The target was a bacterial MerR family transcriptional regulator: MEHRQDEPVYVISIAAKLCDMHPQTLRLYERLGLVKPRRMDNRNRLYSDEDINRLRQIQRLTRDLGVNLAGVEVILNLLEQMEQMRAEMQAELDRLRAELAKRS

The starting design was an antibody Fv, numbered sequentially along each chain: VH: QVQLQQSGPEDVKPGASVKISCKASGYSIDDDDDEWNWVKQSPGKGLEWLAHIESGGDTEYNPSLKSRATLTVDKSSSTVYLELRSLTSEDSSVYYCARARTIDGLAAMDYWGQGTTVTVSS VL: DIVMTQTPSSLPVSLGDQASISCRSSQSVEIDDDYIFLEWYLQKPGQSPKLLIYKASNRFSGVPDRFSGSGSGTDFTLKISRVEAEDLGIYYCFQNYDSPYTFGAGTKLELK

Folding the sequences together gives this model.
């Protein structure tokens, strides 16, 4: 049975293996706010599939493209802003299409 | 000011267990990013990192402990405990607790307890 | 395990001398060229260790500016520009990059 992409399922040792990272790298990224695993009441931190995907994106930016972590934060923020802008543009296009359909 | 107060010295026989406490005063341990470390110093020797526990309960242990150690935290009393089992003469040492807090993305041991001497003699 | 090799094991000095202590790790202890998991601690006689330097070069609060750390990758150095009597003791480098975290064997700074 599959779990939701945002469901917290992985302990740090497993998440580190899935990302080919040291657990200390995952701790560093959490301290810097680049990933936010869920803490269950008095339990170890748990990572979701969404968290794993974000860690792999950070790894691609750092390991493959040579971006430092300050740059990673900026890039991830810009990507969020671009998606917000894309979503707003799509909503406006949908509104205009509906108006055009009324005139035809 | 943060202060770490450890429990007093222990004289025990081989095979016994000991539980050392480390009480933090000057703040409460409610920050999930705080790490509580235990460091061993044998007479005339250097320092050996043993283990840490985060306030949220995550632990790491040095394999040299051979699963003989358990760390726990009691947030209500701001106290961290190290339990060592099956003691041998090689465990005779001073045991320090040390808090690590995030500084610029790293967790450095900024406050240390006074140390607890454990003597294991037959 | 990451082995931390400190040299020298003993460093006799006169007050006012410059002192230099080396620490070499058996593998890199840094992430993304910016985060170096290398710390320096001083243990004065009869006292608990105290943090001097974190992130290889950053002085902890209250540490005098005569202490400086440098290095990257696997080679690290702690320097004291003018040794004072309060600086005597044993200096340890420490990596907290890969578990088990490890200290160097220590360098004893002592009077000639």
């Amino acid at each position: 049975m599959e779990h939701r992409q945002d469901e917290p399922v992985y302990v740090i040792s497993i998440a580190a293996k899935l990302c080919d990272m040291h657990p200390q790298t995952l701790r560093l990224y959490e301290r810097l706010g680049l990933v936010k695993p869920r803490r269950m009441d008095n339990r170890n931190r748990l990572y979701s599939d969404e968290d794993i995907n974000r860690l792999r994106q950070i790894q691609r930016l750092t390991r493959d493209l040579g971006v430092n972590l300050a740059g990673v934060e900026v890039i991830l923020n810009l990507l969020e802003q671009m998606e917000q802008m894309r979503a707003e543009m799509q909503a406006e296009l949908d509104r205009l299409r509906a108006e055009l359909a009324k005139r035809s | 000011q943060v202060q770490l107060q450890q429990s007093g010295p222990e004289d025990v026989k081989p095979g016994a267990s000991v539980k050392i406490s480390c009480k933090a005063s000057g703040y409460s341990i409610d920050d999930d990013d705080d790490e509580w470390n235990w460091v061993k110093q044998s007479p005339g020797k250097g320092l050996e990192w043993l283990a840490h526990i985060e306030s949220g309960g995550d632990t790491e242990y040095n394999p040299s402990l051979k699963s003989r150690a358990t760390l726990t935290v009691d947030k209500s009393s701001s106290t961290v405990y190290l339990e060592l089992r099956s003691l041998t003469s090689e465990d005779s040492s001073v045991y320090y607790c040390a808090r690590a807090r995030t500084i610029d993305g790293l967790a450095a041991m900024d406050y240390w307890g006074q140390g607890t001497t454990v003597t294991v003699s037959s | 395990d990451i082995v931390m090799t400190q040299t020298p094991s003993s460093l006799p000095v006169s007050l006012g001398d410059q002192a230099s202590i080396s620490c070499r790790s058996s593998q890199s202890v840094e992430i993304d060229d910016d985060y170096i998991f290398l710390e320096w601690y001083l243990q004065k006689p009869g006292q608990s260790p105290k943090l001097l330097i974190y992130k290889a070069s950053n002085r902890f609060s209250g540490v005098p500016d005569r202490f400086s750390g440098s290095g990257s990758g696997t080679d690290f150095t702690l320097k004291i520009s003018r040794v004072e009597a309060e600086d005597l003791g044993i200096y340890y480098c420490f990596q907290n990059y890969d578990s088990p975290y490890t200290f160097g064997a220590g360098t004893k700074l002592e009077l000639k």

All structures and changes in binding described here were predicted by computation, and none was checked by experiment.

## Step 1: Heavy Glu54Trp and Gly105Ala

Heavy Glu54, in CDR-H2, formed salt bridges with the target's Arg27, Arg39 and Arg45, while heavy Gly105, in CDR-H3, only grazed target Leu28, Arg31 and Leu32. With both replacements, the modelled interaction got weaker.

Ala105 packed against target Leu32, but Trp54 merely brushed Arg27 and Arg31. Removing an acid from an arginine cluster was the likelier cost, though the pair was not separated.

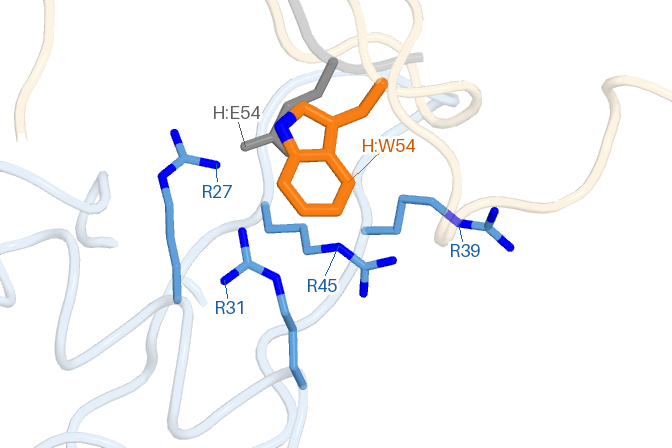
Heavy Glu54Trp with target Arg27, Arg31, Arg39 and Arg45, showing the old side chain in gray, the new one in orange and target residues in blue. The close-ups each come from a single predicted structure, whose polar contacts are dashed; the description keeps to bonds found in a majority of the models.

## Step 2: Heavy Thr102Glu and light Tyr35Phe

Heavy Thr102, in CDR-H3, rested against the target's Arg31, and light Tyr35, in CDR-L1, lay on its Leu28, Leu32 and Leu69. The two replacements strengthened the modelled interaction and became the baseline.

Both new residues kept those contacts, and light Asp32 traded its hydrogen bond with target Tyr29 for one with the Leu69 backbone. Phenylalanine plausibly suited the leucine patch, and glutamate the nearby positive charge, but neither could be credited alone.

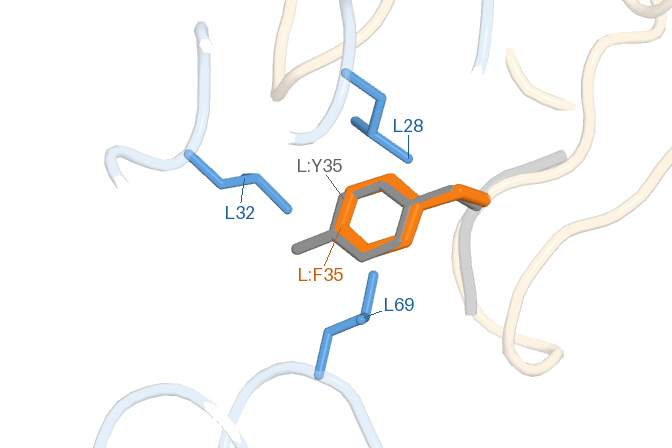
Light Tyr35Phe with target Leu28, Leu32 and Leu69.

## Step 3: Light Asp98Asn

Light Asp98, in CDR-L3, touched and hydrogen-bonded to the target's His22. Swapping it for asparagine left the modelled interaction about the same, so the baseline stayed.

Asn98 made both contacts too, suggesting that hydrogen bonding mattered more here than charge.

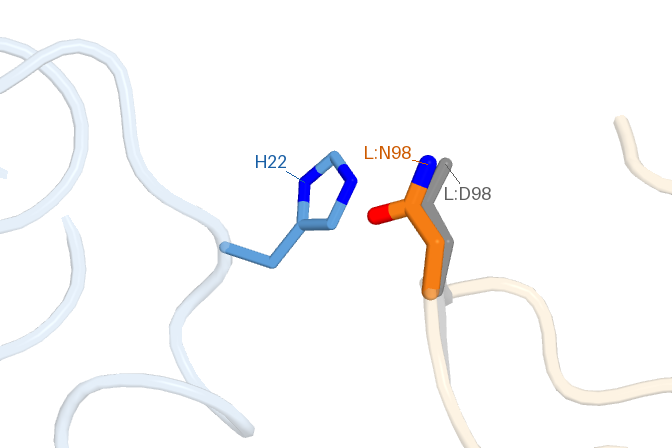
Light Asp98Asn with target His22.

## Step 4: Light Tyr97His

Next door in CDR-L3, light Tyr97 also packed against target His22. Histidine in its place gave a weaker modelled interaction.

The new ring still touched His22, so the contacts did not explain the loss. A smaller, more polar ring may have covered the surface less well.

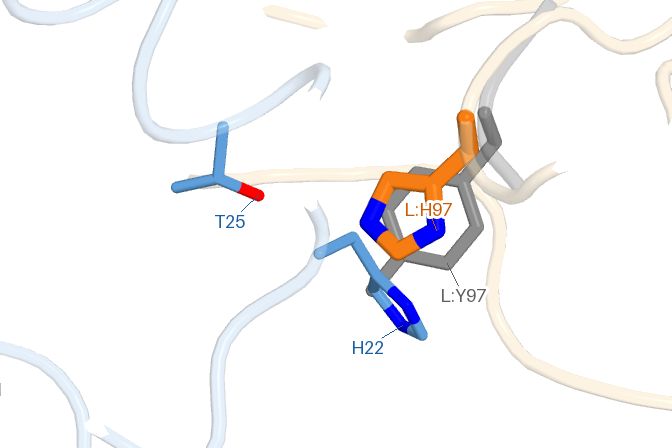
Light Tyr97His with target His22 and Thr25.

## Step 5: Heavy Asp32Leu

Heavy Asp32, in CDR-H1, made only glancing contact with the target's Arg39. The modelled interaction got stronger with leucine, and the replacement joined the baseline.

Leu32 settled against target Asn42, and heavy Lys75, in the framework, gained a hydrogen bond to that residue's backbone. An acid with no salt bridge had apparently offered less than a nonpolar side chain fitting against this target loop.

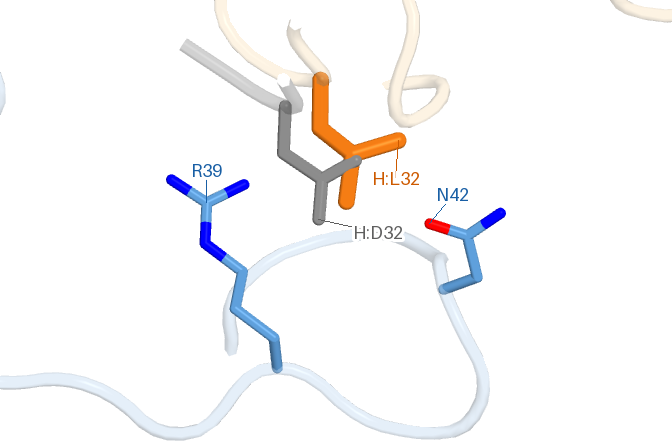
Heavy Asp32Leu with target Arg39 and Asn42.

## Step 6: Heavy Gly56Val and Glu102Gln

Heavy Gly56, in CDR-H2, shared a backbone-to-backbone hydrogen bond with target Asn44, and heavy Glu102 leaned on target Arg31. Replacing both made the modelled interaction much weaker.

Gln102 stayed on Arg31, while Val56 met target Arg39 and lost the backbone bond. Heavy Asp33 also lost its salt bridges to Arg39 and Arg45. A branched side chain may have disturbed the close fit that glycine allowed, although neutralizing Glu102 could also have contributed.

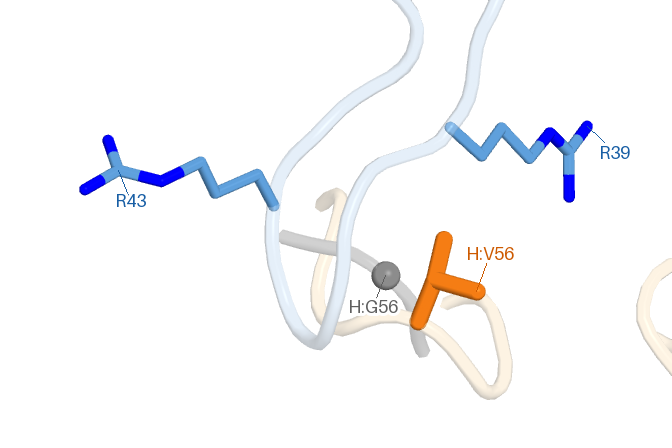
Heavy Gly56Val with target Arg39 and Arg43.

## Step 7: Heavy Asp33Asn and light Tyr101Phe

Heavy Asp33, in CDR-H1, paired with the target's Arg39 and Arg45 while sitting near the like-charged Glu30. Light Tyr101, in CDR-L3, packed against target Gln24. A large weakening of the modelled interaction followed these replacements.

Phe101 preserved its contact, whereas Asn33 hardly reached Arg39. That pointed to the two missing salt bridges, without ruling out a role for the tyrosine's hydroxyl.

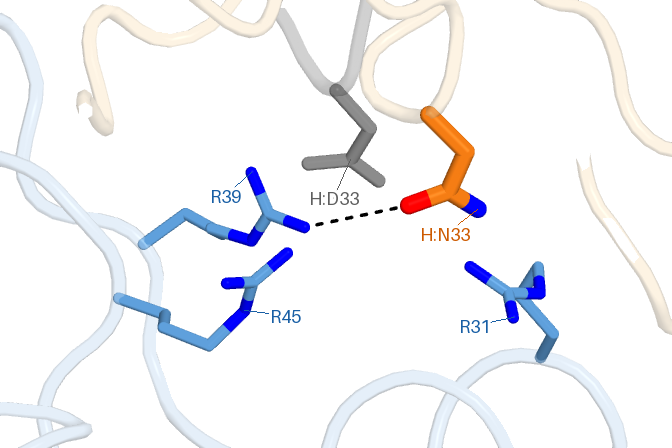
Heavy Asp33Asn with target Arg31, Arg39 and Arg45.

## Step 8: Heavy Asp58His and light Tyr101Leu

Heavy Asp58, in CDR-H2, packed against target Ile12 and Asn44, hydrogen-bonded to Asn44 and formed a salt bridge with Arg45. Light Tyr101 still lay on target Gln24. The modelled interaction was far weaker with histidine and leucine.

The complex could not be placed reliably, leaving the new contacts unknown. Losing the well-connected aspartate was a plausible cause, as was losing the aromatic ring.

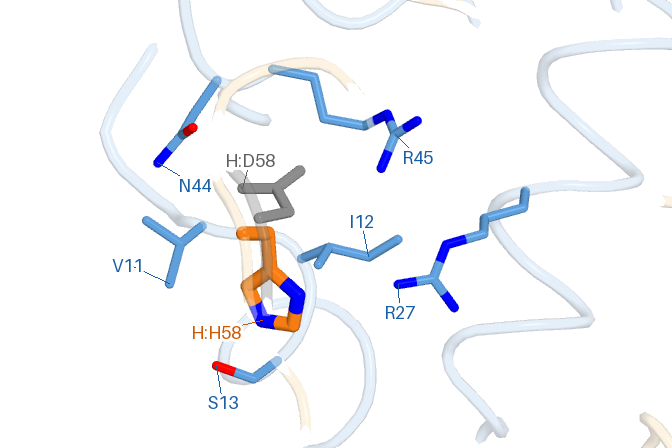
Heavy Asp58His, laid onto the earlier design's pose, with target residues including Ile12, Asn44 and Arg45.

## Step 9: Heavy Glu60Leu

Heavy Glu60, also in CDR-H2, touched the target's Pro23 and formed a salt bridge with its Arg27. Leucine here sharply weakened the modelled interaction.

Leu60 only skimmed target Gln24 and Arg27. Heavy Glu54 and Asp58 picked up salt bridges, but heavy Asp33 lost both of its own. Glu60 seemed to help organize a network of charges that a nonpolar residue could not maintain.

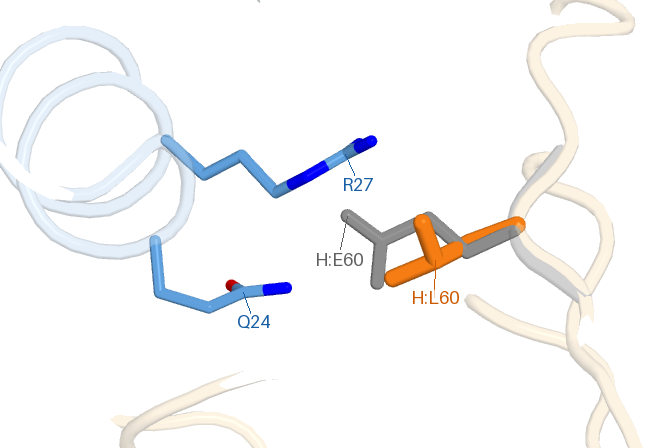
Heavy Glu60Leu with target Gln24 and Arg27, the old binder laid onto the new pose.

## Step 10: Heavy His52Glu and Asp58Asn

In CDR-H2, heavy His52 hydrogen-bonded to target Arg27, while heavy Asp58 held target Ile12, Asn44 and Arg45. Together, the replacements left the modelled interaction much weaker.

Glu52 formed a salt bridge with Arg27, but Asn58 scarcely touched Asn44 and Arg45. The binder shifted, and heavy Gly56 and Gly57 lost their backbone bonds to Asn44. Another link to Arg27, already paired with acids, probably could not make up for loosening the neighbouring loop.

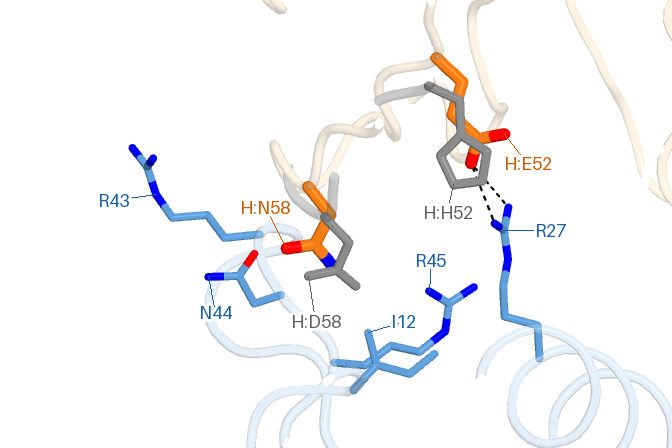
Heavy Asp58Asn and His52Glu with target residues including Arg27, Asn44 and Arg45.

## Step 11: Heavy Asp33Tyr

This step changed only heavy Asp33, the partner of target Arg39 and Arg45 and neighbour of Glu30. Tyrosine produced a far weaker modelled interaction.

Tyr33 packed against Glu30 and made neither salt bridge, while heavy Gly57 and Lys75 lost their hydrogen bonds to the target. Together with step 7, this suggested that pairing with the arginines outweighed any repulsion from Glu30.

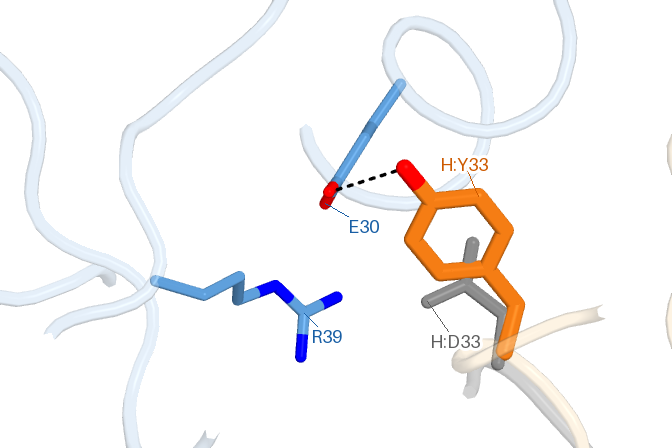
Heavy Asp33Tyr with target Glu30 and Arg39, the old binder laid onto the new pose.

## Step 12: Light Phe35Ser

Light Phe35 covered the target's Leu28, Leu32 and Leu69. With serine, the modelled interaction got weaker.

Ser35 made only faint contact with Leu28 and Leu69. Heavy Leu106 and light Phe37 came against Leu28, but light Ile31 left it. A small polar side chain was presumably a poor cover for a patch that tyrosine and phenylalanine had both spanned.

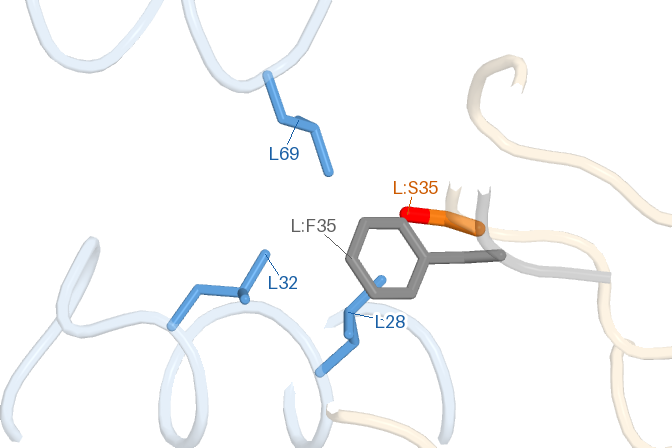
Light Phe35Ser with target Leu28, Leu32 and Leu69.

## Step 13: Heavy Gly105Leu

In the baseline, heavy Gly105 hydrogen-bonded through its backbone to target Arg31. Leucine made the modelled interaction stronger and was carried forward.

Leu105 kept the bond and added packing against Arg31, whose salt bridge passed from heavy Glu35 to heavy Glu102. Heavy Leu32 also reached target Arg43. The leucine likely filled spare room beside the arginine's nonpolar stem, which hinted that alanine had not been the main problem in step 1.

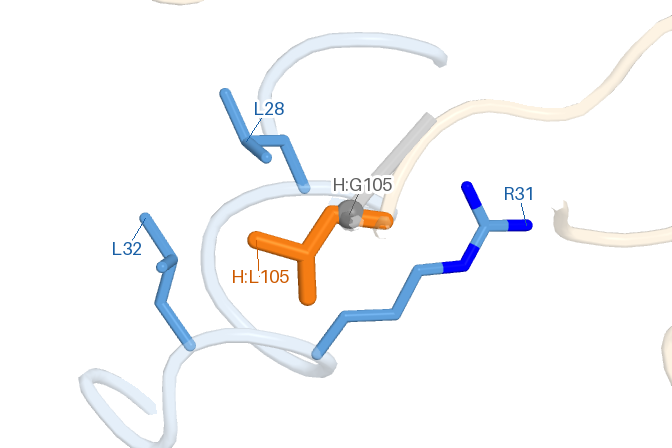
Heavy Gly105Leu with target Leu28, Arg31 and Leu32.

## Step 14: Heavy Asp58Glu and light Ile31Tyr

Heavy Asp58 contacted target Ile12 and Asn44 and paired with Arg45, while light Ile31, in CDR-L1, packed against target Thr25 and Leu28. The modelled interaction weakened greatly when both were replaced.

Tyr31 added contacts with target Tyr29 and Leu69, including a hydrogen bond to Tyr29. Glu58 stayed on Ile12 and bonded to target Ser13, but let go of Asn44 and Arg45. Side-chain length may have mattered as well as charge, though the bulkier tyrosine could have shared the blame.

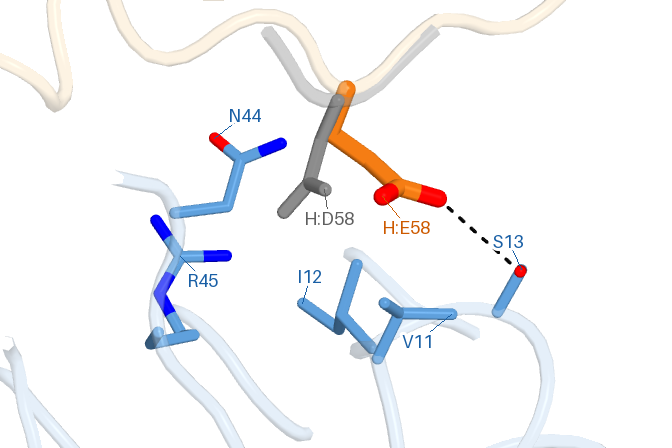
Heavy Asp58Glu with target residues including Ile12, Ser13, Asn44 and Arg45.

## Step 15: Heavy Leu32Pro

Heavy Leu32 now lay against target Asn42 and Arg43, with a backbone hydrogen bond to Asn44. Proline made little difference to the modelled interaction and was not kept.

Pro32 retained the backbone bond but lost the packing, while heavy Glu54 gained a hydrogen bond to Asn44. These changes may have offset each other, or shedding the original acid may have mattered more than leucine's shape.

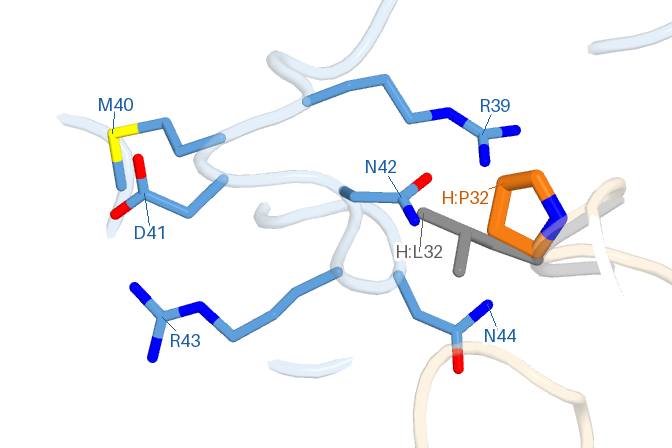
Heavy Leu32Pro with the target stretch from Arg39 to Asn44.

## Step 16: Heavy Leu105Met

Heavy Leu105 packed against target Arg31 and bonded to it through the backbone. The modelled interaction was essentially unchanged with methionine, so leucine stayed.

Met105 kept both contacts and reached target Leu32, but heavy Glu102 lost its salt bridge with Arg31. Either sizeable nonpolar side chain appeared to suit the space.

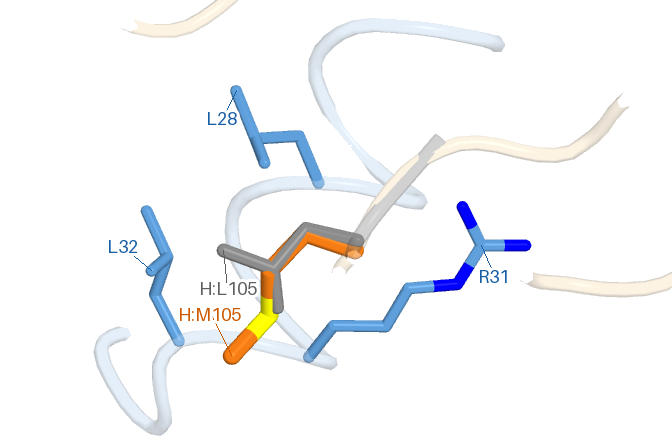
Heavy Leu105Met with target Leu28, Arg31 and Leu32.

## What the target wants

The best design carried heavy Asp32Leu, Thr102Glu and Gly105Leu, plus light Tyr35Phe. Its interface was confidently predicted, and its modelled interaction was far stronger than the starting design's.

Its sequence was: VH: QVQLQQSGPEDVKPGASVKISCKASGYSIDDLDDEWNWVKQSPGKGLEWLAHIESGGDTEYNPSLKSRATLTVDKSSSTVYLELRSLTSEDSSVYYCARAREIDLLAAMDYWGQGTTVTVSS VL: DIVMTQTPSSLPVSLGDQASISCRSSQSVEIDDDFIFLEWYLQKPGQSPKLLIYKASNRFSGVPDRFSGSGSGTDFTLKISRVEAEDLGIYYCFQNYDSPYTFGAGTKLELK

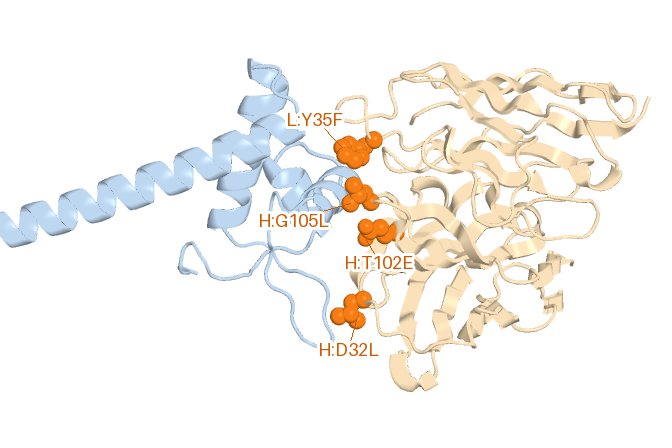
The final complex, with the target in pale blue, the binder in pale orange and side chains that differ from the start as orange spheres.

The predictions favored acids facing the target's Arg27, Arg39 and Arg45. The clearest cases were heavy Asp33 and Glu60, each tested alone. Heavy Glu54 and Asp58 also looked important, as did Gly56 against target Asn44, although these were only changed alongside other residues.

Around that charged core, the models preferred an aromatic ring at light 35 over the target's leucine patch, leucine or methionine at heavy 105 beside target Arg31, and leucine or proline at heavy 32. At target His22, they preferred tyrosine to histidine at light 97 and accepted either aspartate or asparagine at light 98.

The predictions argued against neutralizing the arginine-paired acids, lengthening heavy Asp58, adding bulk at heavy Gly56 or putting a small polar residue on the leucine patch.